# Nanobody variants against the iron donor protein CyaY

The target was the iron donor protein CyaY from Rhodospirillales: MAQDDTDFRNRAEHCLAFWLDVFEESEGFDELELIDGVLQAETEDGRTFVLNRHNPLRQVWLSSPVSGAHHYAFDGERDGWFSTRGGEAMTARLVADLAAVGIEVGENV

The starting nanobody, numbered sequentially rather than by an antibody scheme, was: QVQLVESGGGVVQPGRSLRLSCAASGFWLILYYLGWYRQAPGKQRELVARISLYGTVINYADSVKGRFTISRDNSKNTMYLQMNSLKPEDTAVYYCAASLTGGIGDDYDHWGQGTQVTVSS

Modelled complex:
């Protein structure tokens, strides 16, 4: 159990750092910060995405100004984070929601 | 605008090596699960190798395990397939593919046009 919590914490921090790096390479954010398991990204027009570690359930949670709340669990075979409701990949949701606010991640412009 | 382009195919003798490259344009590979597939004449397309989003999970078809190595270089927006100890049965058109969802072949969002690999005496 302690090893499982440590593994979760390491994977979740890697996930948040991964998205911080992607957002830093993107145009359209005014504020980006990752503090204590909370990645907060504010767009130039004042919309806020929050991606945070949720230790009790071993999940990463997204609060999207476009699509609302999403809860992701790690899938070791796919090496990634997938919605606990319906299995949608975190990458798919974030790319779509960011595009909806005019931020193109995952495409060169 | 969005495309994957394979390169590095060719005609080689058995026992030789080739390195395939798959370059993406119009999108960032770092966000994608990646795979190599191949199709020989008269056969169905089959998975050769795939590499997960973070690069930690790699899967190979049994027929290529130990001989082929998949890798990704996100800073160059490129994926590779190193093919060693090539055999005539490796002859096929090789395709690269990318998926946001981590799916198997049917779920891939982008496919390349393919590069021919021919292994013959």
């Amino acid at each position: 159990m302690a090893q499982d919590d440590t593994d979760f914490r390491n994977r979740a921090e890697h996930c948040l750092a991964f998205w911080l790096d992607v957002f830093e390479e993107s145009e359209g954010f005014d504020e980006l910060e990752l503090i204590d398991g909370v990645l907060q990204a504010e767009t130039e027009d004042g919309r806020t995405f929050v991606l945070n570690r949720h230790n009790p359930l071993r999940q990463v949670w997204l609060s999207s100004p476009v699509s609302g709340a999403h809860h992701y669990a790690f899938d070791g075979e796919r090496d990634g984070w997938f919605s606990t409701r319906g299995g949608e990949a975190m990458t798919a949701r974030l790319v779509a929601d960011l595009a909806a606010v005019g931020i193109e991640v995952g495409e060169n412009v | 605008q969005v495309q994957l382009v394979e390169s590095g195919g060719g005609v080689v003798q058995p026992g030789r090596s080739l390195r395939l490259s798959c370059a993406a344009s119009g999108f960032w590979l770092i966000l994608y699960y990646l795979g190599w597939y191949r199709q020989a004449p008269g056969k169905q397309r089959e998975l050769v190798a795939r590499i997960s989003l973070y690069g930690t999970v790699i899967n190979y078809a049994d027929s290529v395990k130990g001989r082929f190595t998949i890798s990704r270089d996100n800073s160059k927006n490129t994926m590779y397939l190193q093919m060693n100890s090539l055999k005539p049965e490796d002859t096929a058109v090789y395709y690269c593919a990318a998926s946001l969802t981590g799916g198997i072949g049917d779920d891939y969002d982008h496919w390349g046009q393919g590069t021919q690999v021919t292994v013959s005496s």

Every structure and every verdict on binding here came from a prediction, and none was measured.

## CDR2 and CDR3 around the target's D79 and T91

The first step was T56->H in the binder's CDR2, where threonine had hydrogen-bonded to the target's D79 through both backbone and side chain. The calculation favored the mutation, and it was carried forward. Histidine kept both bonds and also lay against D79, while the backbones of the binder's Y54 and G55 gained bonds to that aspartate. The ring probably helped the loop close around the carboxylate.

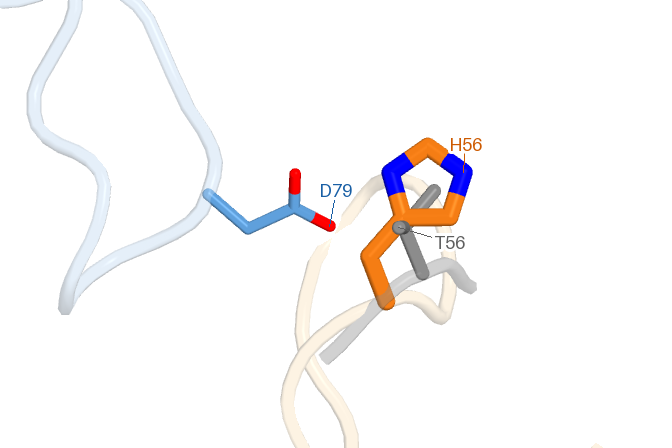
T56->H beside the target's D79, with the old side chain in gray, the new one in orange and target residues in blue. Here and below, any dashes link polar atoms that lie close in one sampled model; the text counts only contacts that most of the models share.

Next door, V57->Y replaced a valine that rested against the target's E77 and D79. This was strongly disfavored, and V57 stayed. The binder could not be placed reliably, so there were no new contacts to inspect; the aromatic ring may have been too large for the space beside this target loop.

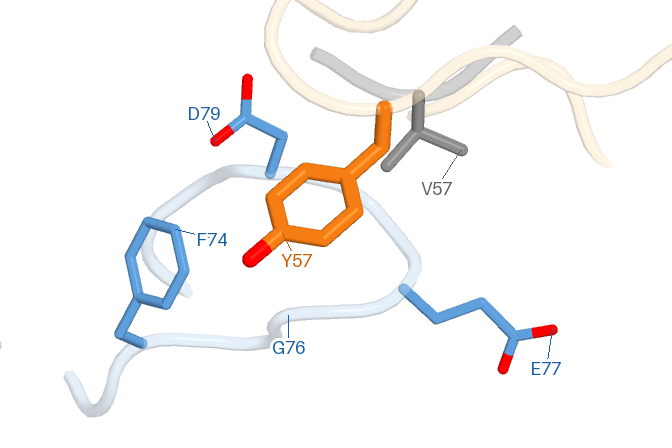
V57->Y with the target's F74, G76, E77 and D79.

In CDR3, L100->E changed a leucine that lay on the target's helical residues T91, A92 and V95, its backbone bonded to T91. The calculation heavily disfavored the change and gave no trustworthy complex. A likely reason was the cost of stripping water from a charged group to put it on a largely nonpolar patch.

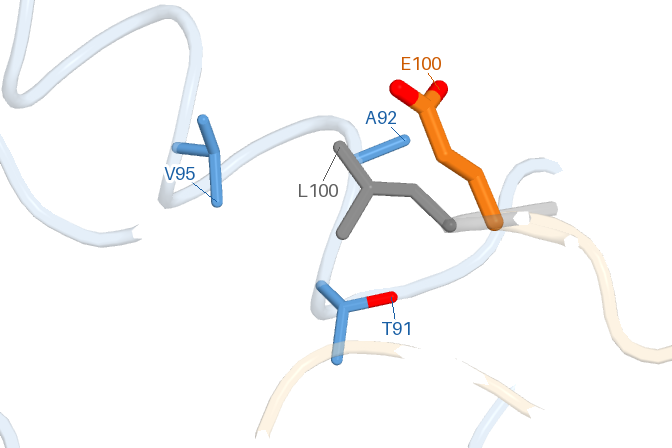
L100->E with the target's T91, A92 and V95.

## CDR1 along the target's V22 and G106

The step W28->S/I30->W moved a tryptophan along CDR1. W28 had touched the target's V22, E25 and G106, with a backbone bond to G106, and I30 had touched the target's F18. The pair was disfavored. S28 kept the backbone bond and added hydrogen bonds to the target's G106 and N108, while W30 lay across its D21, V22 and E25. Elsewhere, the binder's Y33 and Y54 lost bonds to the target's R78 and D79. This step alone could not apportion the blame.

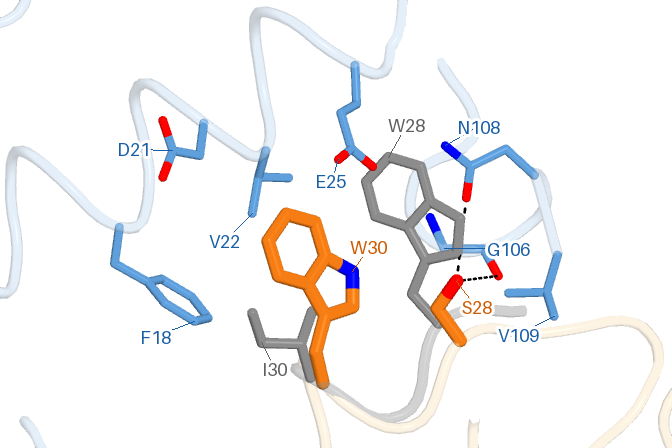
W28->S/I30->W with target residues including F18, D21, V22, E25, G106 and N108.

W28->S was then made alone, removing the same ring from the target's V22 and E25. The calculation disfavored it relative to the best design so far. Serine held only the contact and backbone bond with the target's G106. The mutation was therefore costly even without a change at position 30, although that did not establish the missing ring as the cause.

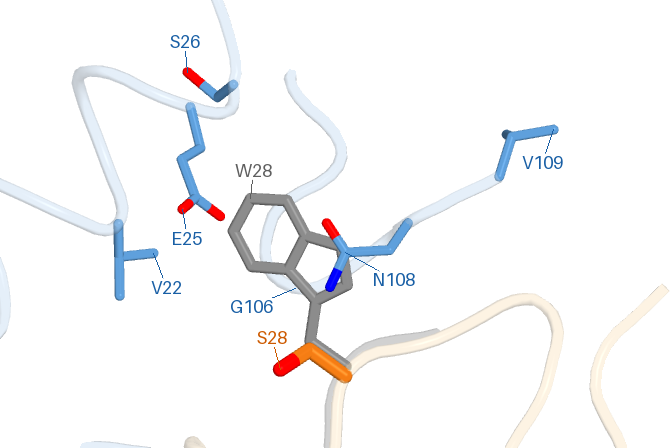
W28->S with target residues including V22, E25, G106 and N108.

W28->G took away the whole side chain that had rested on the target's V22 and E25. The calculation was about indifferent, and W28 was retained. Glycine preserved the backbone bond to the target's G106, which the binder's L31 now touched as well. Since glycine also lacked the ring, lost packing could not by itself explain the serine result. Perhaps glycine's flexibility let the loop compensate.

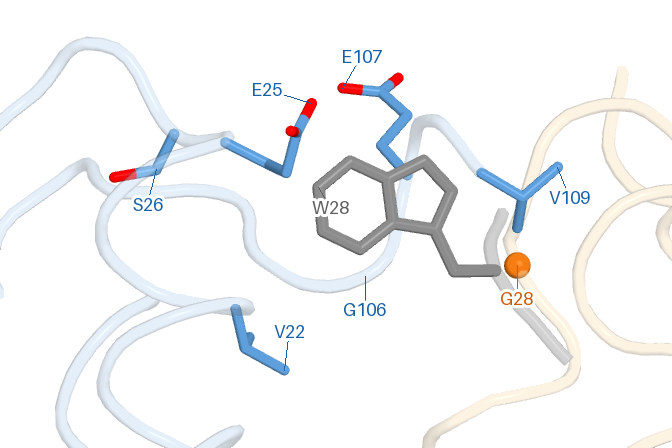
W28->G with target residues including V22, E25 and G106.

## The target's D79 loop and F18 helix

Back in CDR2, H56->Y exchanged the histidine that lay against the target's D79 and bonded to it through backbone and side chain. Tyrosine was disfavored. It reached the target's H14 and kept the backbone bond, but the side-chain bond disappeared, as did the contact between the binder's V57 and the target's E77. Of the three residues tried here, only histidine combined packing with a side-chain bond to D79, which plausibly explained its advantage.

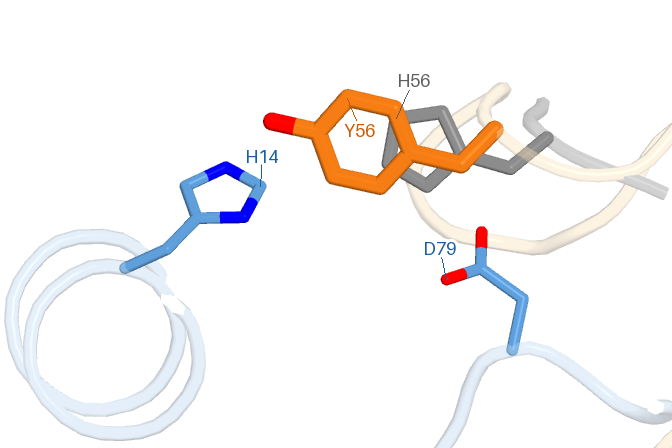
H56->Y with the target's H14 and D79.

L31->H altered a CDR1 leucine nestled among the target's F18, W19, V22 and V105. The calculation disfavored it by a wide margin, and no dependable binding geometry emerged. Those nonpolar neighbors probably offered little to satisfy the polar nitrogens of an imidazole ring.

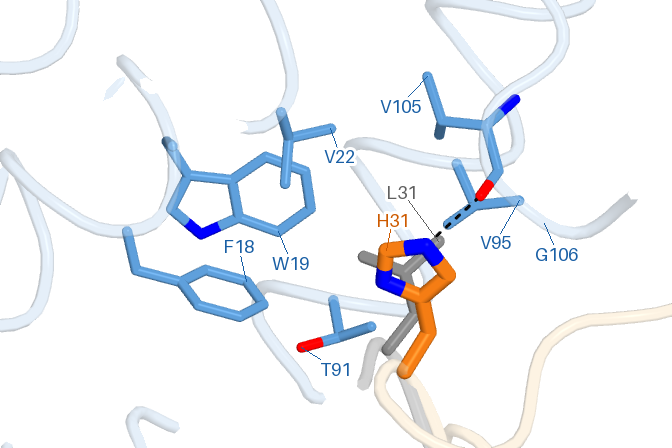
L31->H with target residues including F18, W19, V22 and V105.

In G26->D/S52->G, the binder's G26 had only grazed the target's G106, E107 and V109, whereas S52 had touched and hydrogen-bonded to its D79. The combination was disfavored. D26 stayed peripheral, and G52 lost the bond. The backbone of the binder's L53 bonded to D79 instead, but Y33, Y54 and V57 lost contacts with the target's R78, F18 and E77, respectively. The missing serine hydroxyl was a reasonable suspect, though neither mutation was tested alone.

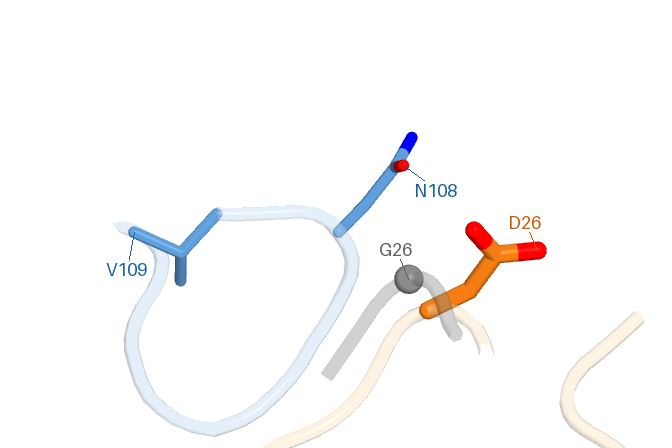
G26->D with the target's N108 and V109.

V57->N put an amide where valine had leaned on the target's E77 and D79. The calculation favored the valine. Asparagine still touched D79 and formed hydrogen bonds to the target's backbone at G76 and E77. New hydrogen bonds have to repay those given up to water, and these may not have done so. Together with the tyrosine result, this suggested a preference for a compact nonpolar side chain.

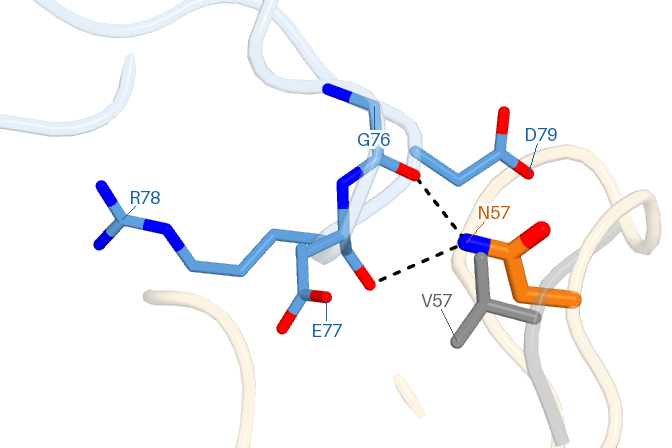
V57->N with the target's G76, E77, R78 and D79.

G26->V/Y33->D changed the glycine at the edge of the interface along with a tyrosine that bonded to the backbone of the target's R78. This pair was disfavored by the calculation. V26 hardly reached the target, D33 made no lasting contact, and the binder's Y54 lost its backbone bond to the target's D79. Aspartate may have been too short, and poorly suited to an acidic loop, but a cost of replacing G26 could not be excluded.

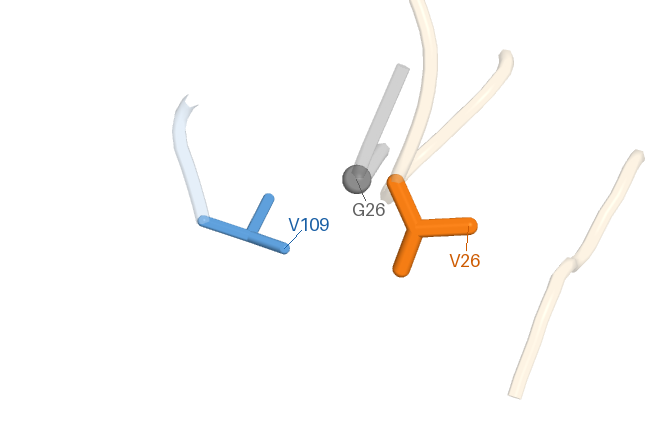
G26->V with the target's V109.

W28->Y/Y54->V altered two aromatic residues. W28 had contacted the target's V22, E25 and G106, while Y54 had lain against its F18 and D79, with a backbone bond to the latter. The variant was strongly disfavored and yielded no credible arrangement of the two proteins. Because position 28 had tolerated glycine, suspicion fell on the loss of the Y54 ring, although tyrosine at 28 could have carried its own penalty.

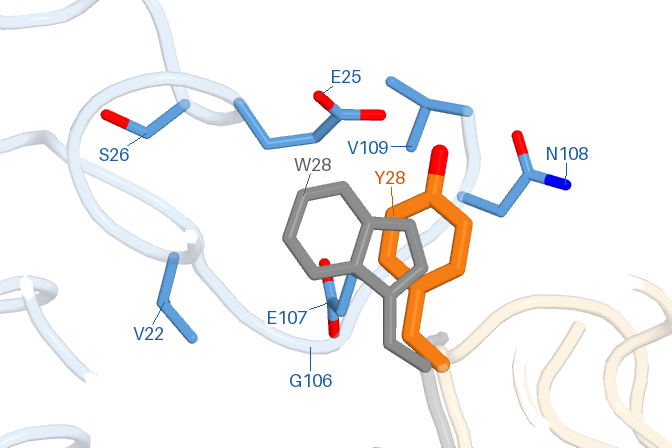
W28->Y with target residues including V22, E25 and G106.

S52->Y enlarged the small residue whose hydroxyl bonded to the target's D79. The calculation sharply disfavored it, leaving the binder's placement uncertain. Tyrosine also has a hydroxyl, but holds it much farther from the backbone, so it probably could not reproduce the bond without crowding the target loop.

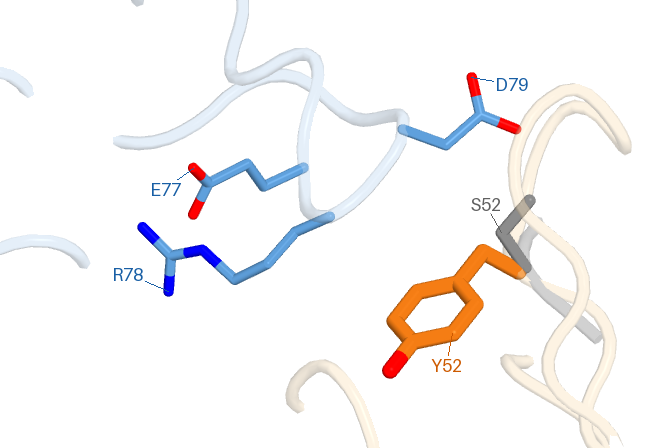
S52->Y with the target's E77, R78 and D79.

## The target's helical face and its borders

The step L31->V/T101->E shortened the leucine set among the target's F18, W19, V22 and V105, and replaced a CDR3 threonine that merely brushed its F82, A89 and A92. The calculation favored the pair, and both mutations entered the best design so far. V31 kept leucine's partners and added the target's V95, while E101 remained marginal, near its R78. The binder's W28, L53 and Y54 gained contacts with the target's V105, F18 and W81, respectively, though Y33 lost its bond to R78 and V57 its contact with E77. A smaller nonpolar residue may have let the surfaces settle closer, but the credit could not be divided.

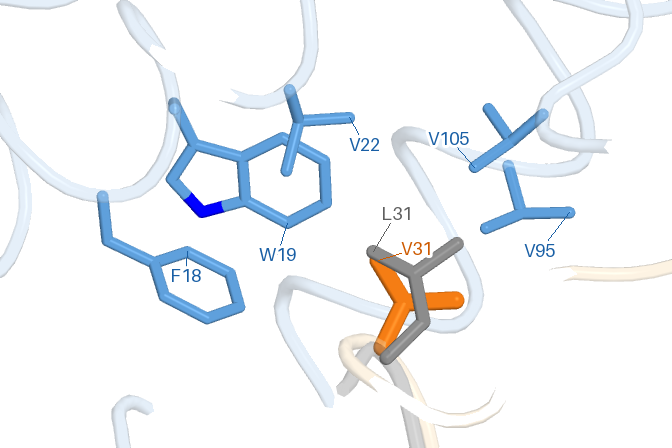
L31->V with the target's F18, W19, V22, V95 and V105.

I30->R placed a positive charge where isoleucine had touched the target's F18. It was strongly favored and was carried forward. Arginine formed salt bridges with the target's D21 and E25 and lay along its V22. Those two acids sat about one helical turn apart, within reach of one long side chain. The charge pairing apparently outweighed the contacts that the binder's V31 and Y54 lost with the target's V95 and W81.

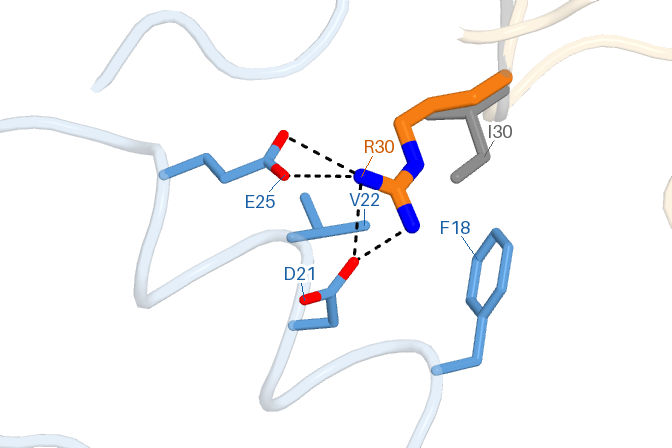
I30->R with the target's F18, D21, V22 and E25.

L53->N swapped a CDR2 leucine spanning the target's F18 and T91 for a polar residue of similar size. Against the best design so far, it was heavily disfavored. Asparagine hydrogen-bonded to T91 but no longer covered F18, and the binder's Y54 and H56 lost part of their hold on the target's D79. The new bond, and some added packing nearby, seemed a poor exchange for the nonpolar bridge between two helices.

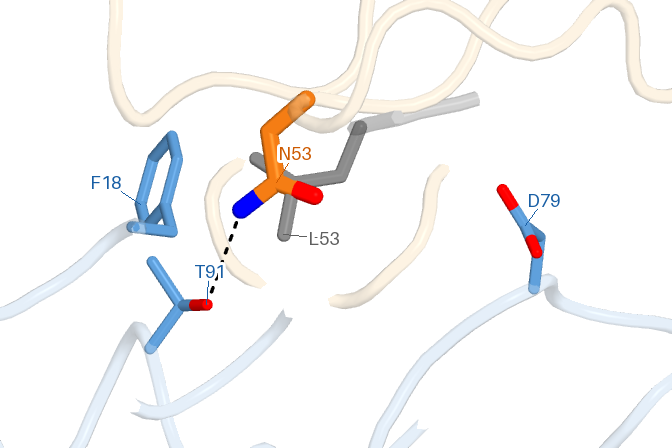
L53->N with the target's F18, D79 and T91.

R30->M replaced the arginine that paired with the target's D21 and E25 and rested on its V22. The calculation disfavored methionine, so R30 remained. The new side chain kept the V22 contact but could form no salt bridges. Since it too was long and flexible, the comparison pointed to charge as the source of arginine's advantage.

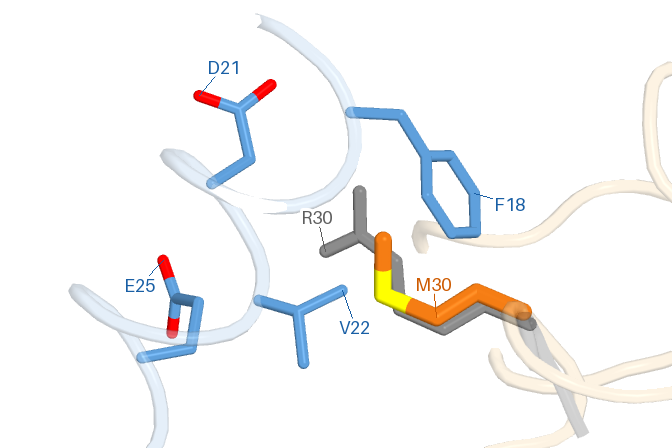
R30->M with the target's F18, D21, V22 and E25.

G55->H added a side chain to a CDR2 glycine that only skimmed the target's D79. The mutation was disfavored. Histidine found no consistent partner, and the binder's H56 lost its backbone bond to D79 and V57 its contact there, although Y33 gained a bond to the D79 backbone. Glycine probably allowed a loop shape that positioned its neighbors well.

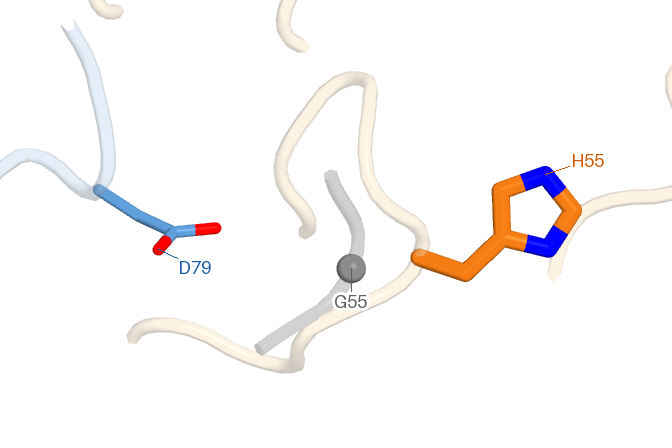
G55->H with the target's D79.

W28->S/V31->L removed the ring touching the target's V22, E25 and V105, and restored leucine where valine met its F18, W19 and V22. The calculation disfavored this combination, and neither mutation was kept. S28 lay against the target's G106 with a backbone bond, L31 added the target's V105 to valine's partners, and the binder's L53 lost contact with F18. The result agreed with the earlier cost of serine at 28, but did not isolate leucine's effect.

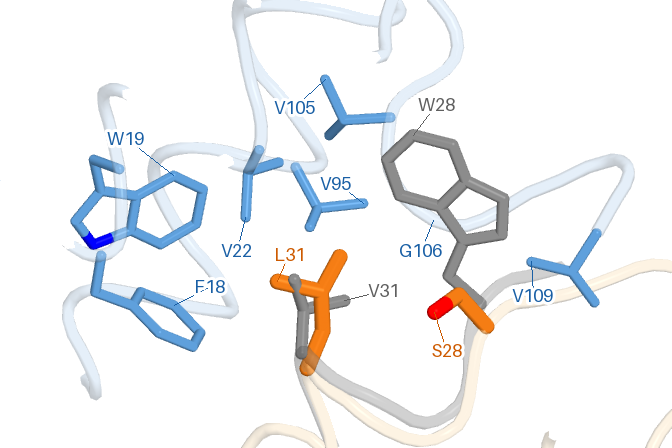
W28->S/V31->L with target residues including F18, W19, V22, V105 and G106.

## The whole interface

The best design overall carried I30->R/L31->V/T56->H/T101->E. The calculation strongly favored it over the start and modelled its interface with confidence. Its sequence was: QVQLVESGGGVVQPGRSLRLSCAASGFWLRVYYLGWYRQAPGKQRELVARISLYGHVINYADSVKGRFTISRDNSKNTMYLQMNSLKPEDTAVYYCAASLEGGIGDDYDHWGQGTQVTVSS

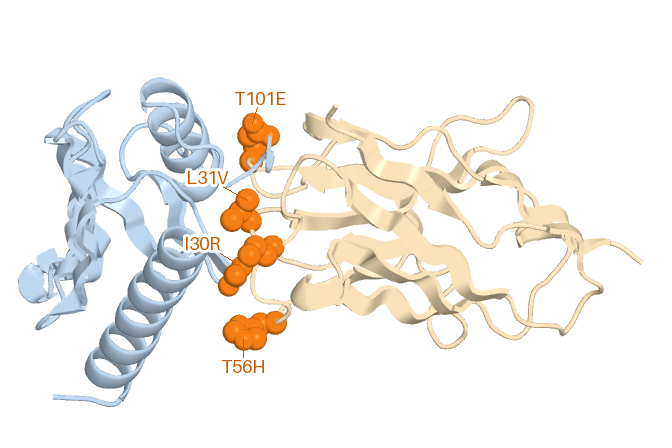
The final complex, with the target in pale blue, the binder in pale orange and the side chains that differ from the start as orange spheres.

The predictions favored a binder that met the target's helical patch with nonpolar side chains: an aliphatic residue at 31 against F18, W19 and V22, leucine at 53 between F18 and T91, and leucine at 100 on T91, A92 and V95. At the acidic edge of that patch, they favored a long, positively charged residue at binder position 30, reaching the target's D21 and E25.

Around the target's D79, they favored a closely fitted CDR2, with a small hydrogen-bonding residue at 52, glycine at 55, histidine at 56 and a compact nonpolar residue at 57. The case for the binder's Y33, Y54 and E101 was less certain, resting only on paired mutations. Position 28 accepted tryptophan or glycine about equally, but serine was disfavored.

The changes most clearly to avoid, according to the predictions, were polar or charged residues at binder positions 31, 53 and 100, and bulky rings at 52 and 57. An extra hydrogen bond was not enough to improve predicted binding when it displaced well-matched nonpolar contact.